# Reading a nanobody interface through its mutants

The target is a nuclear transport factor 2 family protein from Streptomyces.

Target sequence: MARIPIPPFRSHGRGRSPCDSPVTVGPLLRPGATAHLNPETLADHAAIKDVTAAYGHYYDSGDFDGLRELFTEDVRYEFVPETPPFPGRVEGRENVMRALVEQWRHNRHTLGAHQRHVTTNIVVLRQRDSTAETRSLLTATLAYEDGRHEVRRTGGYADILRKEDGCWRFARRQLRFAGLLTPGVPLTLE

Starting nanobody, numbered sequentially rather than by an antibody scheme: EVQLVESGGGLVQAGGSLRLSCAASGSLFNTWVMGWYRQAPGKQRVVVASIFVDGFTLYSNSVKGRFTISRDNAKNTVYLQMNSLKPEDTAVYYCWLLGYGGRQYWGQGTQVTVSS

A model of the two together, with the target as the first chain:
């Protein structure tokens, strides 16, 4: 199988020097209630859900410029449980992008496979003017060049988003795997 | 069959250094990623460091700046240089690799003990 070049990461240098993003502290939104939704917050609500869904589209198509723009510079990406090769937390947009692109490259060039992220059941749990918290489900599949298809993983995301210059971005993304531990390989458990 | 052999563990005083090595042998296809886990007494195994075939590295926060992972692809060997060791680094350190097709291989572990 021919290797496909990984798009280069763009170095942005140190633009902002943000402190750790605060944990979103807001009232839990009641699903189905409308008292917290008004014309100004509806646009943000839709954008938050769009960002959450767009991740899979950018990742799966290899549009890493688009994927990069979904993250804050200080993003934390967490894996629960810890899953090799990733420590439980990867910090910083550059490190997160490198980790994600390496997994994409492995699927495409080593396994001969195309991954699909089917992200569903997106719920905005908390929303403030510049921060939000969401939950979603994930079914990830692999389609191999030899014609095989499989469900690779199921799980979900617990995300905190921050609005920066009119754009919502992941400030923290926690990927929670639902499934069995790989036999003979102890994973970090909580 | 792939075999992983760790070496370089031992007893060291706090502030000291150790270098772990892990050689992979057998019928190997290129390894996508190699790394180190550790398991302290009474605790679960946690990732210490990972290194990808192109040299990209990831570290747990507890060891960043003190540990350095490296690999020699020609020898299928991964190294962990551990500096500024602390008593909380005391653990069994396991070499690990993820091979072609996603299959994982583990070493037997090597004890690192850091005395205060």
């Amino acid at each position: 199988m021919a290797r496909i070049p990984i798009p280069p990461f763009r170095s942005h240098g140190r633009g902002r020097s943000p402190c750790d993003s605060p944990v979103t502290v807001g009232p839990l939104l009641r699903p189905g209630a409308t008292a917290h939704l008004n014309p100004e917050t509806l646009a943000d609500h839709a954008a938050i859900k769009d960002v959450t869904a767009a991740y899979g589209h950018y990742y799966d198509s290899g549009d890493f410029d688009g994927l990069r723009e979904l993250f804050t510079e200080d993003v934390r990406y967490e894996f629960v449980p810890e899953t090799p090769p990733f420590p439980g937390r990867v910090e910083g947009r550059e490190n997160v992008m490198r980790a994600l692109v390496e997994q994409w490259r492995h699927n495409r060039h080593t396994l001969g496979a195309h991954q699909r992220h089917v992200t569903t059941n997106i719920v905005v749990l908390r929303q403030r003017d510049s921060t939000a918290e969401t939950r979603s489900l994930l079914t990830a599949t692999l389609a191999y060049e030899d014609g095989r298809h499989e469900v690779r993983r199921t799980g979900g995301y617990a995300d905190i988003l921050r609005k920066e210059d009119g754009c919502w971005r992941f400030a923290r993304r926690q990927l929670r795997f639902a499934g069995l531990l790989t036999p003979g390989v102890p994973l970090t458990l909580e | 069959e792939v075999q992983l052999v760790e070496s370089g563990g031992g007893l060291v005083q706090a502030g000291g250094s150790l270098r772990l090595s892990c050689a992979a042998s057998g019928s190997l296809f290129n390894t996508w990623v190699m790394g180190w886990y550790r398991q302290a007494p009474g605790k679960q195994r946690v990732v210490v460091a990972s290194i990808f075939v192109d040299g990209f590295t990831l570290y747990s926060n507890s060891v960043k700046g003190r540990f350095t992972i490296s690999r020699d692809n020609a020898k299928n060997t991964v190294y962990l240089q551990m500096n500024s060791l602390k008593p909380e680094d005391t653990a069994v350190y396991y070499c690990w690799l993820l091979g072609y097709g996603g299959r994982q291989y583990w070493g037997q572990g090597t004890q690192v003990t850091v005395s205060s």

All structures and binding changes here are computer predictions, not laboratory measurements.

## CDR3, CDR2 and the target's proline-rich loop

Problem: The starting nanobody is the incumbent, meaning the best design so far. Its CDR3 residue Tyr100 has no steady target contact. Would changing tyrosine 100 to phenylalanine make it better?

Solution: Probably not; it looks worse, and the model cannot place the mutant confidently. Only a hydroxyl is removed, and the contacts do not explain the result.

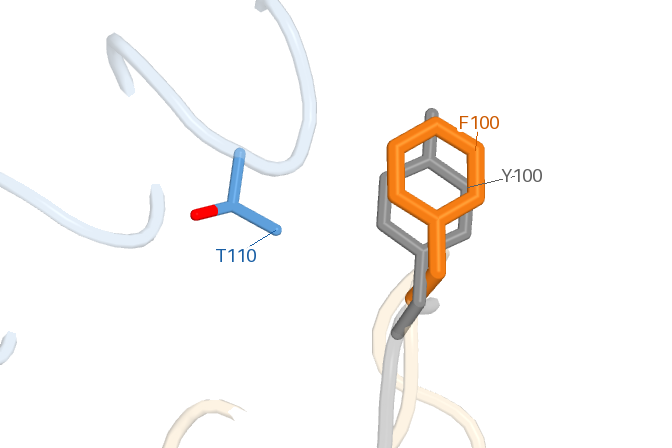
Tyrosine 100 to phenylalanine near target Thr110, with the old side chain gray, the new one orange and target residues blue. Each close-up shows one of several predicted models, with close polar atoms joined by dashes; the text goes by what most predictions agree on, which may be fewer bonds.

Problem: In CDR2, Ser50 rests against the target's Pro85 and hydrogen-bonds to its backbone. How does binding change with serine 50 to asparagine?

Solution: Predicted binding weakens, and no reliable pose emerges. Asparagine can also donate hydrogen bonds, but its longer side chain may not fit where serine's hydroxyl does.

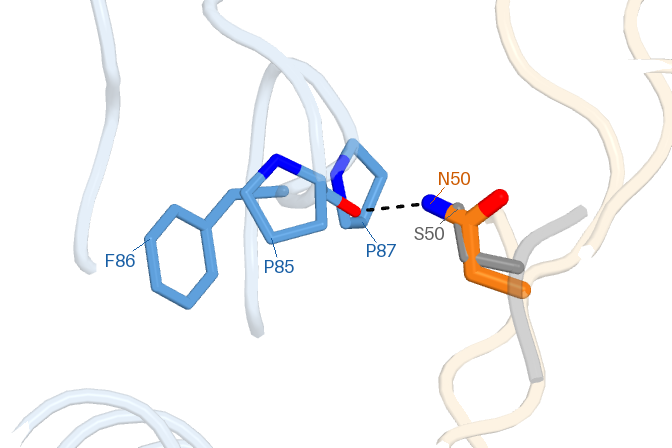
Serine 50 to asparagine, with target Pro85, Phe86 and Pro87.

Problem: CDR2's Phe52 touches target Pro85 and Glu102, while CDR3's Trp96 touches target Pro84 and Pro85. Do phenylalanine 52 to leucine and tryptophan 96 to isoleucine together improve binding?

Solution: No, they are predicted to worsen it, leaving the pose uncertain. Aromatic faces stack well against proline rings, which these smaller aliphatic side chains may do poorly. Either replacement could be responsible.

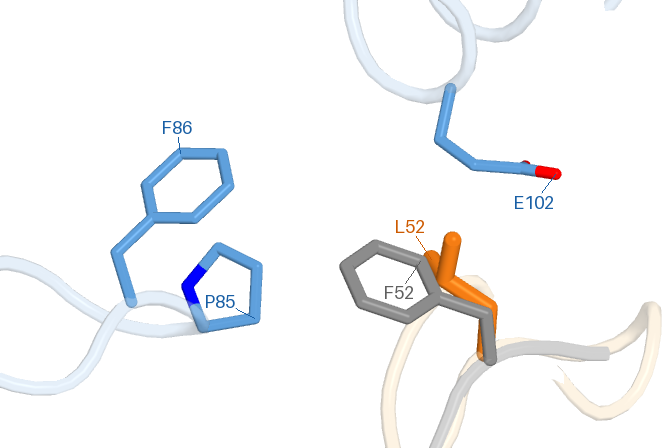
Phenylalanine 52 to leucine, with target Pro85, Phe86 and Glu102.

Problem: Ser50 hydrogen-bonds to the target's Pro85 backbone, and CDR3's Gln104 just grazes target Pro84. Would serine 50 to glycine with glutamine 104 to valine make a better binder?

Solution: Probably not; the mutant looks worse and has no dependable pose. Glycine lacks the bonding hydroxyl, a plausible cost, though valine's effect cannot be separated out.

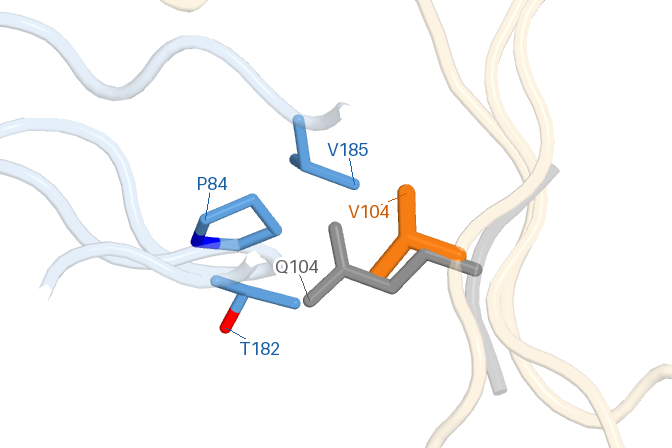
Glutamine 104 to valine, with target Pro84, Thr182 and Val185.

Problem: CDR2's Leu58 nestles against target Phe86, Pro87 and Val90, while Gln104 skims target Pro84. How does a mutant with leucine 58 to phenylalanine and glutamine 104 to asparagine compare with the incumbent?

Solution: It is predicted to bind more weakly, and its placement is unclear. A rigid ring may crowd the hydrophobic patch that leucine fits, but shortening residue 104 could also contribute.

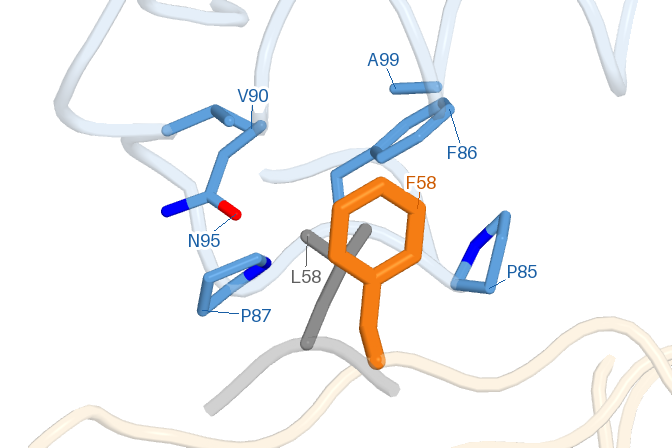
Leucine 58 to phenylalanine, with target Phe86, Pro87 and Val90.

## CDR2 between the target's loop and helix

Problem: Phe52 spans the target's loop residue Pro85 and helix residue Glu102. Nearby, the binder's Phe56 lies on Arg98 and Ala99 of that helix. Do phenylalanine 52 to asparagine and phenylalanine 56 to tyrosine improve binding?

Solution: No, the prediction worsens and gives no trustworthy pose. Both replacements add polarity where nonpolar rings did the packing, which may be unfavorable. Neither is tested alone.

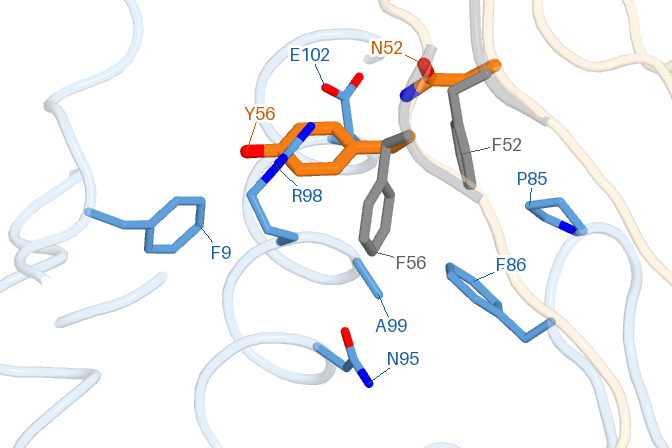
Phenylalanine 56 to tyrosine and phenylalanine 52 to asparagine, with target Pro85, Arg98, Ala99 and Glu102.

Problem: Phe56 covers target Arg98 and Ala99. Would phenylalanine 56 to isoleucine, by itself, make the binder better?

Solution: Probably not; it looks worse, and the model settles on no firm pose. Isoleucine is hydrophobic too, so the missing feature is likely the broad, flat ring.

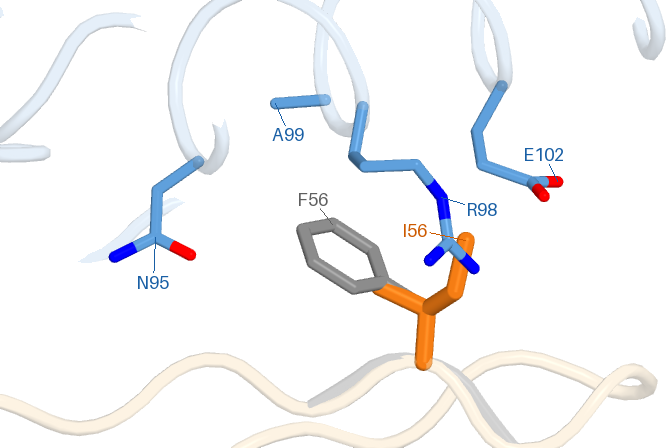
Phenylalanine 56 to isoleucine, with target Arg98, Ala99 and Glu102.

Problem: Ser50 bonds to the target's Pro85 backbone, and Leu58 meets target Phe86, Pro87 and Val90. What do serine 50 to histidine and leucine 58 to asparagine do to binding?

Solution: The mutant is expected to bind less tightly, with its pose unresolved. Histidine may be too bulky beside the loop, asparagine too polar for the hydrophobic patch, or both.

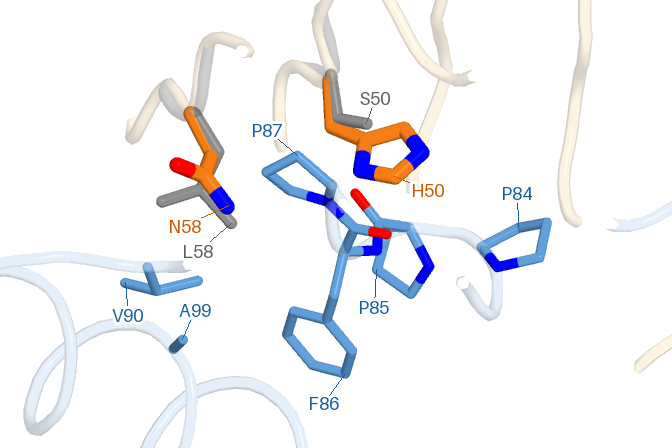
Leucine 58 to asparagine and serine 50 to histidine, with target Pro85, Phe86, Pro87 and Val90.

## The CDR3 edge

Problem: The binder's Leu98, in CDR3, makes no lasting contact with the target. Does leucine 98 to isoleucine improve binding?

Solution: Yes, by prediction, and this mutant becomes the incumbent. Ile98 lightly brushes target Pro84 and Pro85, and the pose shifts, with framework Val47 gaining contact with Pro84 as framework Tyr37 loses it. Isoleucine branches closer to the backbone, which may reseat CDR3; the benefit could owe more to that shift than to its own faint contacts.

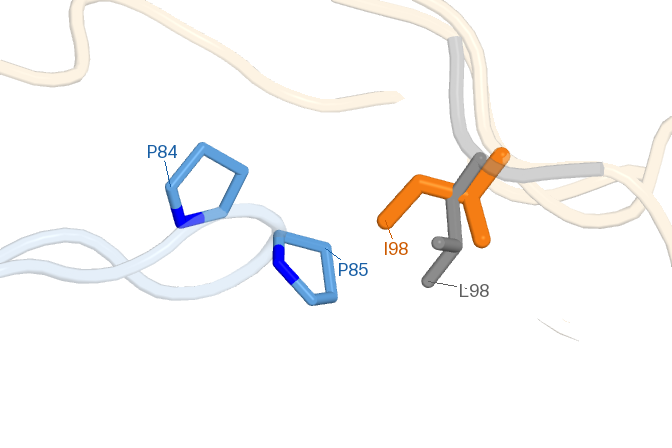
Leucine 98 to isoleucine, with target Pro84 and Pro85.

Problem: In the incumbent's pose, the binder's Tyr100 leans on target Thr110. Would tyrosine 100 to asparagine make a better binder?

Solution: Probably, yes; the predicted gain is large, and the mutant takes over as incumbent, keeping Ile98. Asn100 has no steady target contact, but the binder's Phe52 now reaches target Phe86. Since phenylalanine at position 100 fared worse in the starting design, a small polar residue may let the binder settle better than a ring does. The contacts alone do not account for so large a gain.

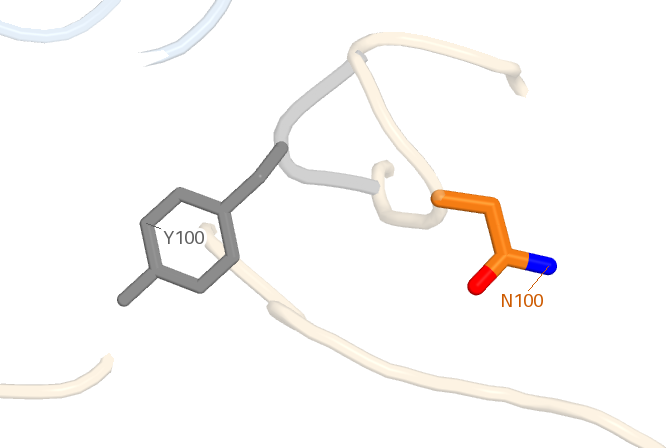
Tyrosine 100 to asparagine, with no target residue near enough to draw.

## CDR2 and CDR3 along the target's helix

Problem: CDR2's Val53 has no steady target contact. Its neighbor Asp54 forms a salt bridge with target Arg98 but also sits near the like charge of target Glu102. How does binding respond to valine 53 to asparagine with aspartate 54 to threonine?

Solution: It is predicted to tighten, so both replacements join Ile98 and Asn100 in the incumbent. Thr54 hydrogen-bonds to Glu102 and presses against it, while Asn53 still makes no steady contact. The binder's Leu58 picks up target Val90, and its Phe52 releases target Phe86. Exchanging repulsion for a hydrogen bond plausibly outweighs the lost salt bridge, though neither replacement can be credited alone.

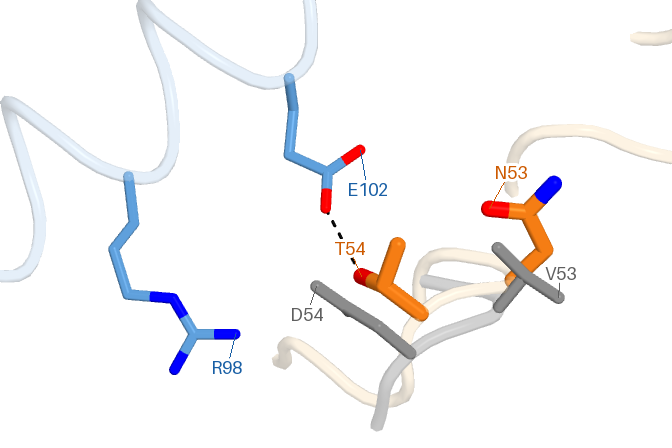
Aspartate 54 to threonine and valine 53 to asparagine, with target Arg98 and Glu102.

Problem: CDR3's Gly99 only just reaches target His106. Does glycine 99 to serine improve binding?

Solution: No, it is roughly neutral in the prediction, and the incumbent stays. Ser99 touches His106 just as lightly. The binder's Asn100 gains a backbone hydrogen bond to His106, while its Trp32 loses contact with target Pro85. These changes may offset each other at a peripheral position.

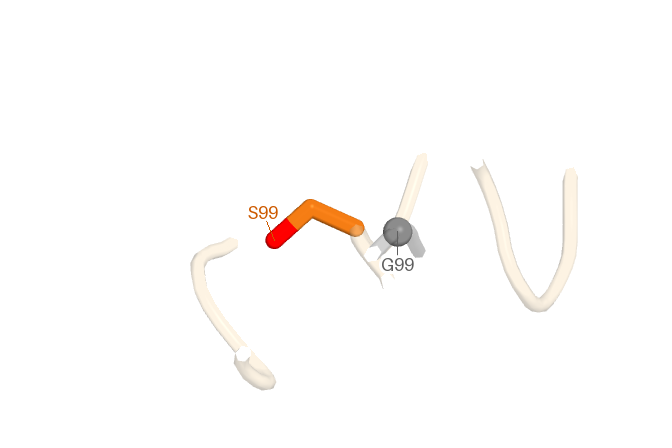
Glycine 99 to serine, with no target residue within drawing range.

Problem: The incumbent's Phe56 lies across target Arg98, Ala99 and Glu102. Would phenylalanine 56 to leucine make the binder better?

Solution: Probably not; it looks far worse. Leu56 holds on to Arg98 but loses Ala99 and Glu102. Like isoleucine, leucine appears unable to cover the stretch of helix that the ring does.

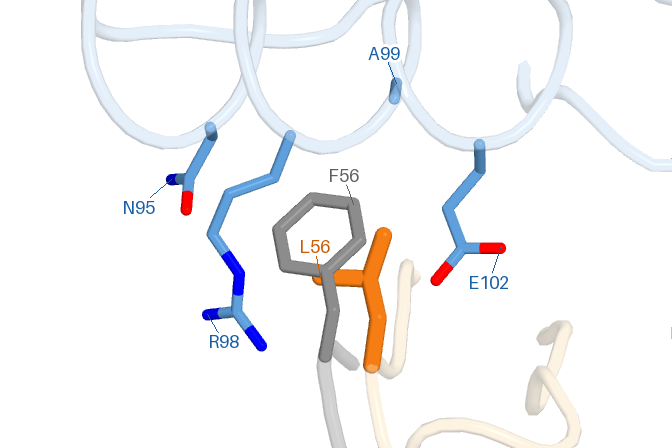
Phenylalanine 56 to leucine, with target Arg98, Ala99 and Glu102.

Problem: Target Arg98 and Glu102, both under Phe56, carry groups able to hydrogen-bond. How does a mutant with phenylalanine 56 to glutamine compare with the incumbent?

Solution: It is predicted to bind far more weakly, and no convincing pose is found. A flexible amide seems a poor substitute for a ring lying on target Ala99 and the nonpolar stems of those charged residues.

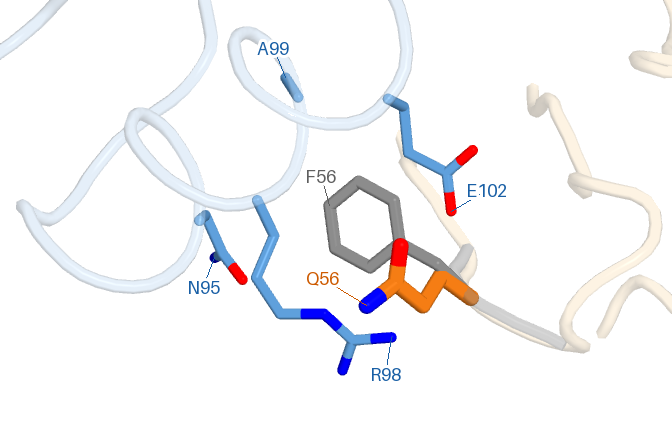
Phenylalanine 56 to glutamine, with target Arg98, Ala99 and Glu102.

Problem: The binder's Gly99, marginally touching target His106, allows unusual backbone freedom. Does glycine 99 to proline improve binding?

Solution: No, predicted binding is about the same, so glycine remains. Pro99 still only grazes His106, and the binder's Trp32 again loses target Pro85. With serine and proline both tolerated, this position seems to need neither flexibility nor a particular side chain.

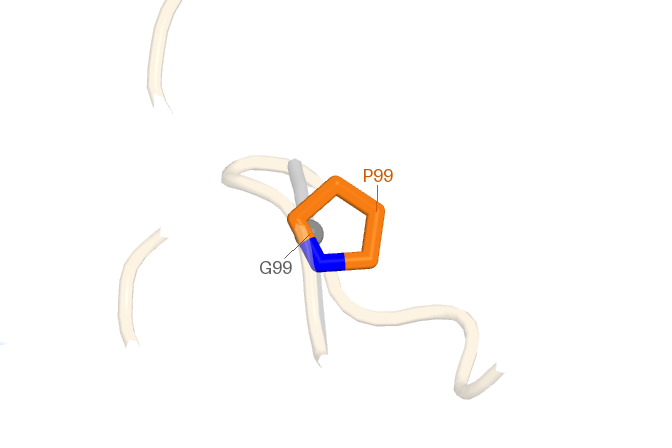
Glycine 99 to proline, with no target residue close enough to show.

## The whole interface

The best design carries leucine 98 to isoleucine, tyrosine 100 to asparagine, valine 53 to asparagine and aspartate 54 to threonine. It is predicted to bind far better than the starting nanobody, with a confidently modelled interface.

Final nanobody: EVQLVESGGGLVQAGGSLRLSCAASGSLFNTWVMGWYRQAPGKQRVVVASIFNTGFTLYSNSVKGRFTISRDNAKNTVYLQMNSLKPEDTAVYYCWLIGNGGRQYWGQGTQVTVSS

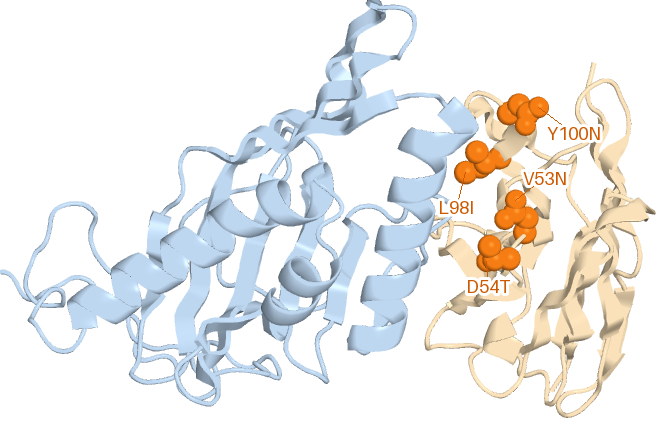
The final complex, with the target pale blue, the binder pale orange and side chains that differ from the start as orange spheres.

The predictions favor close packing around the target's loop from Glu82 to Pro87. The binder's Val33, Phe52, Trp96 and Ile98 gather on Pro85, with Trp96 and Trp106 on Pro84, and small Ser50 supplies a hydroxyl to the Pro85 backbone. Binder Val47 runs along the loop and makes a backbone hydrogen bond to Glu82. At the neighboring strand, aliphatic Leu58 meets target Val90, and Asn61 hydrogen-bonds to target Glu91.

Against the target's helix, the predictions favor aromatic surface and uncharged hydrogen bonding. Binder Phe56 covers Arg98, Ala99 and Glu102, while binder Trp32 stretches from Pro85 to His106. Trp32 and Thr54 both hydrogen-bond to target Glu102, where a nearby negative charge is probably unwelcome.

In the binder, the predictions favor small, polar asparagine at 100 and tolerate variety at 99. They argue against giving up the ring at 56 or enlarging Ser50 and, less firmly because those replacements came in pairs, against altering Phe52, Leu58 or Trp96.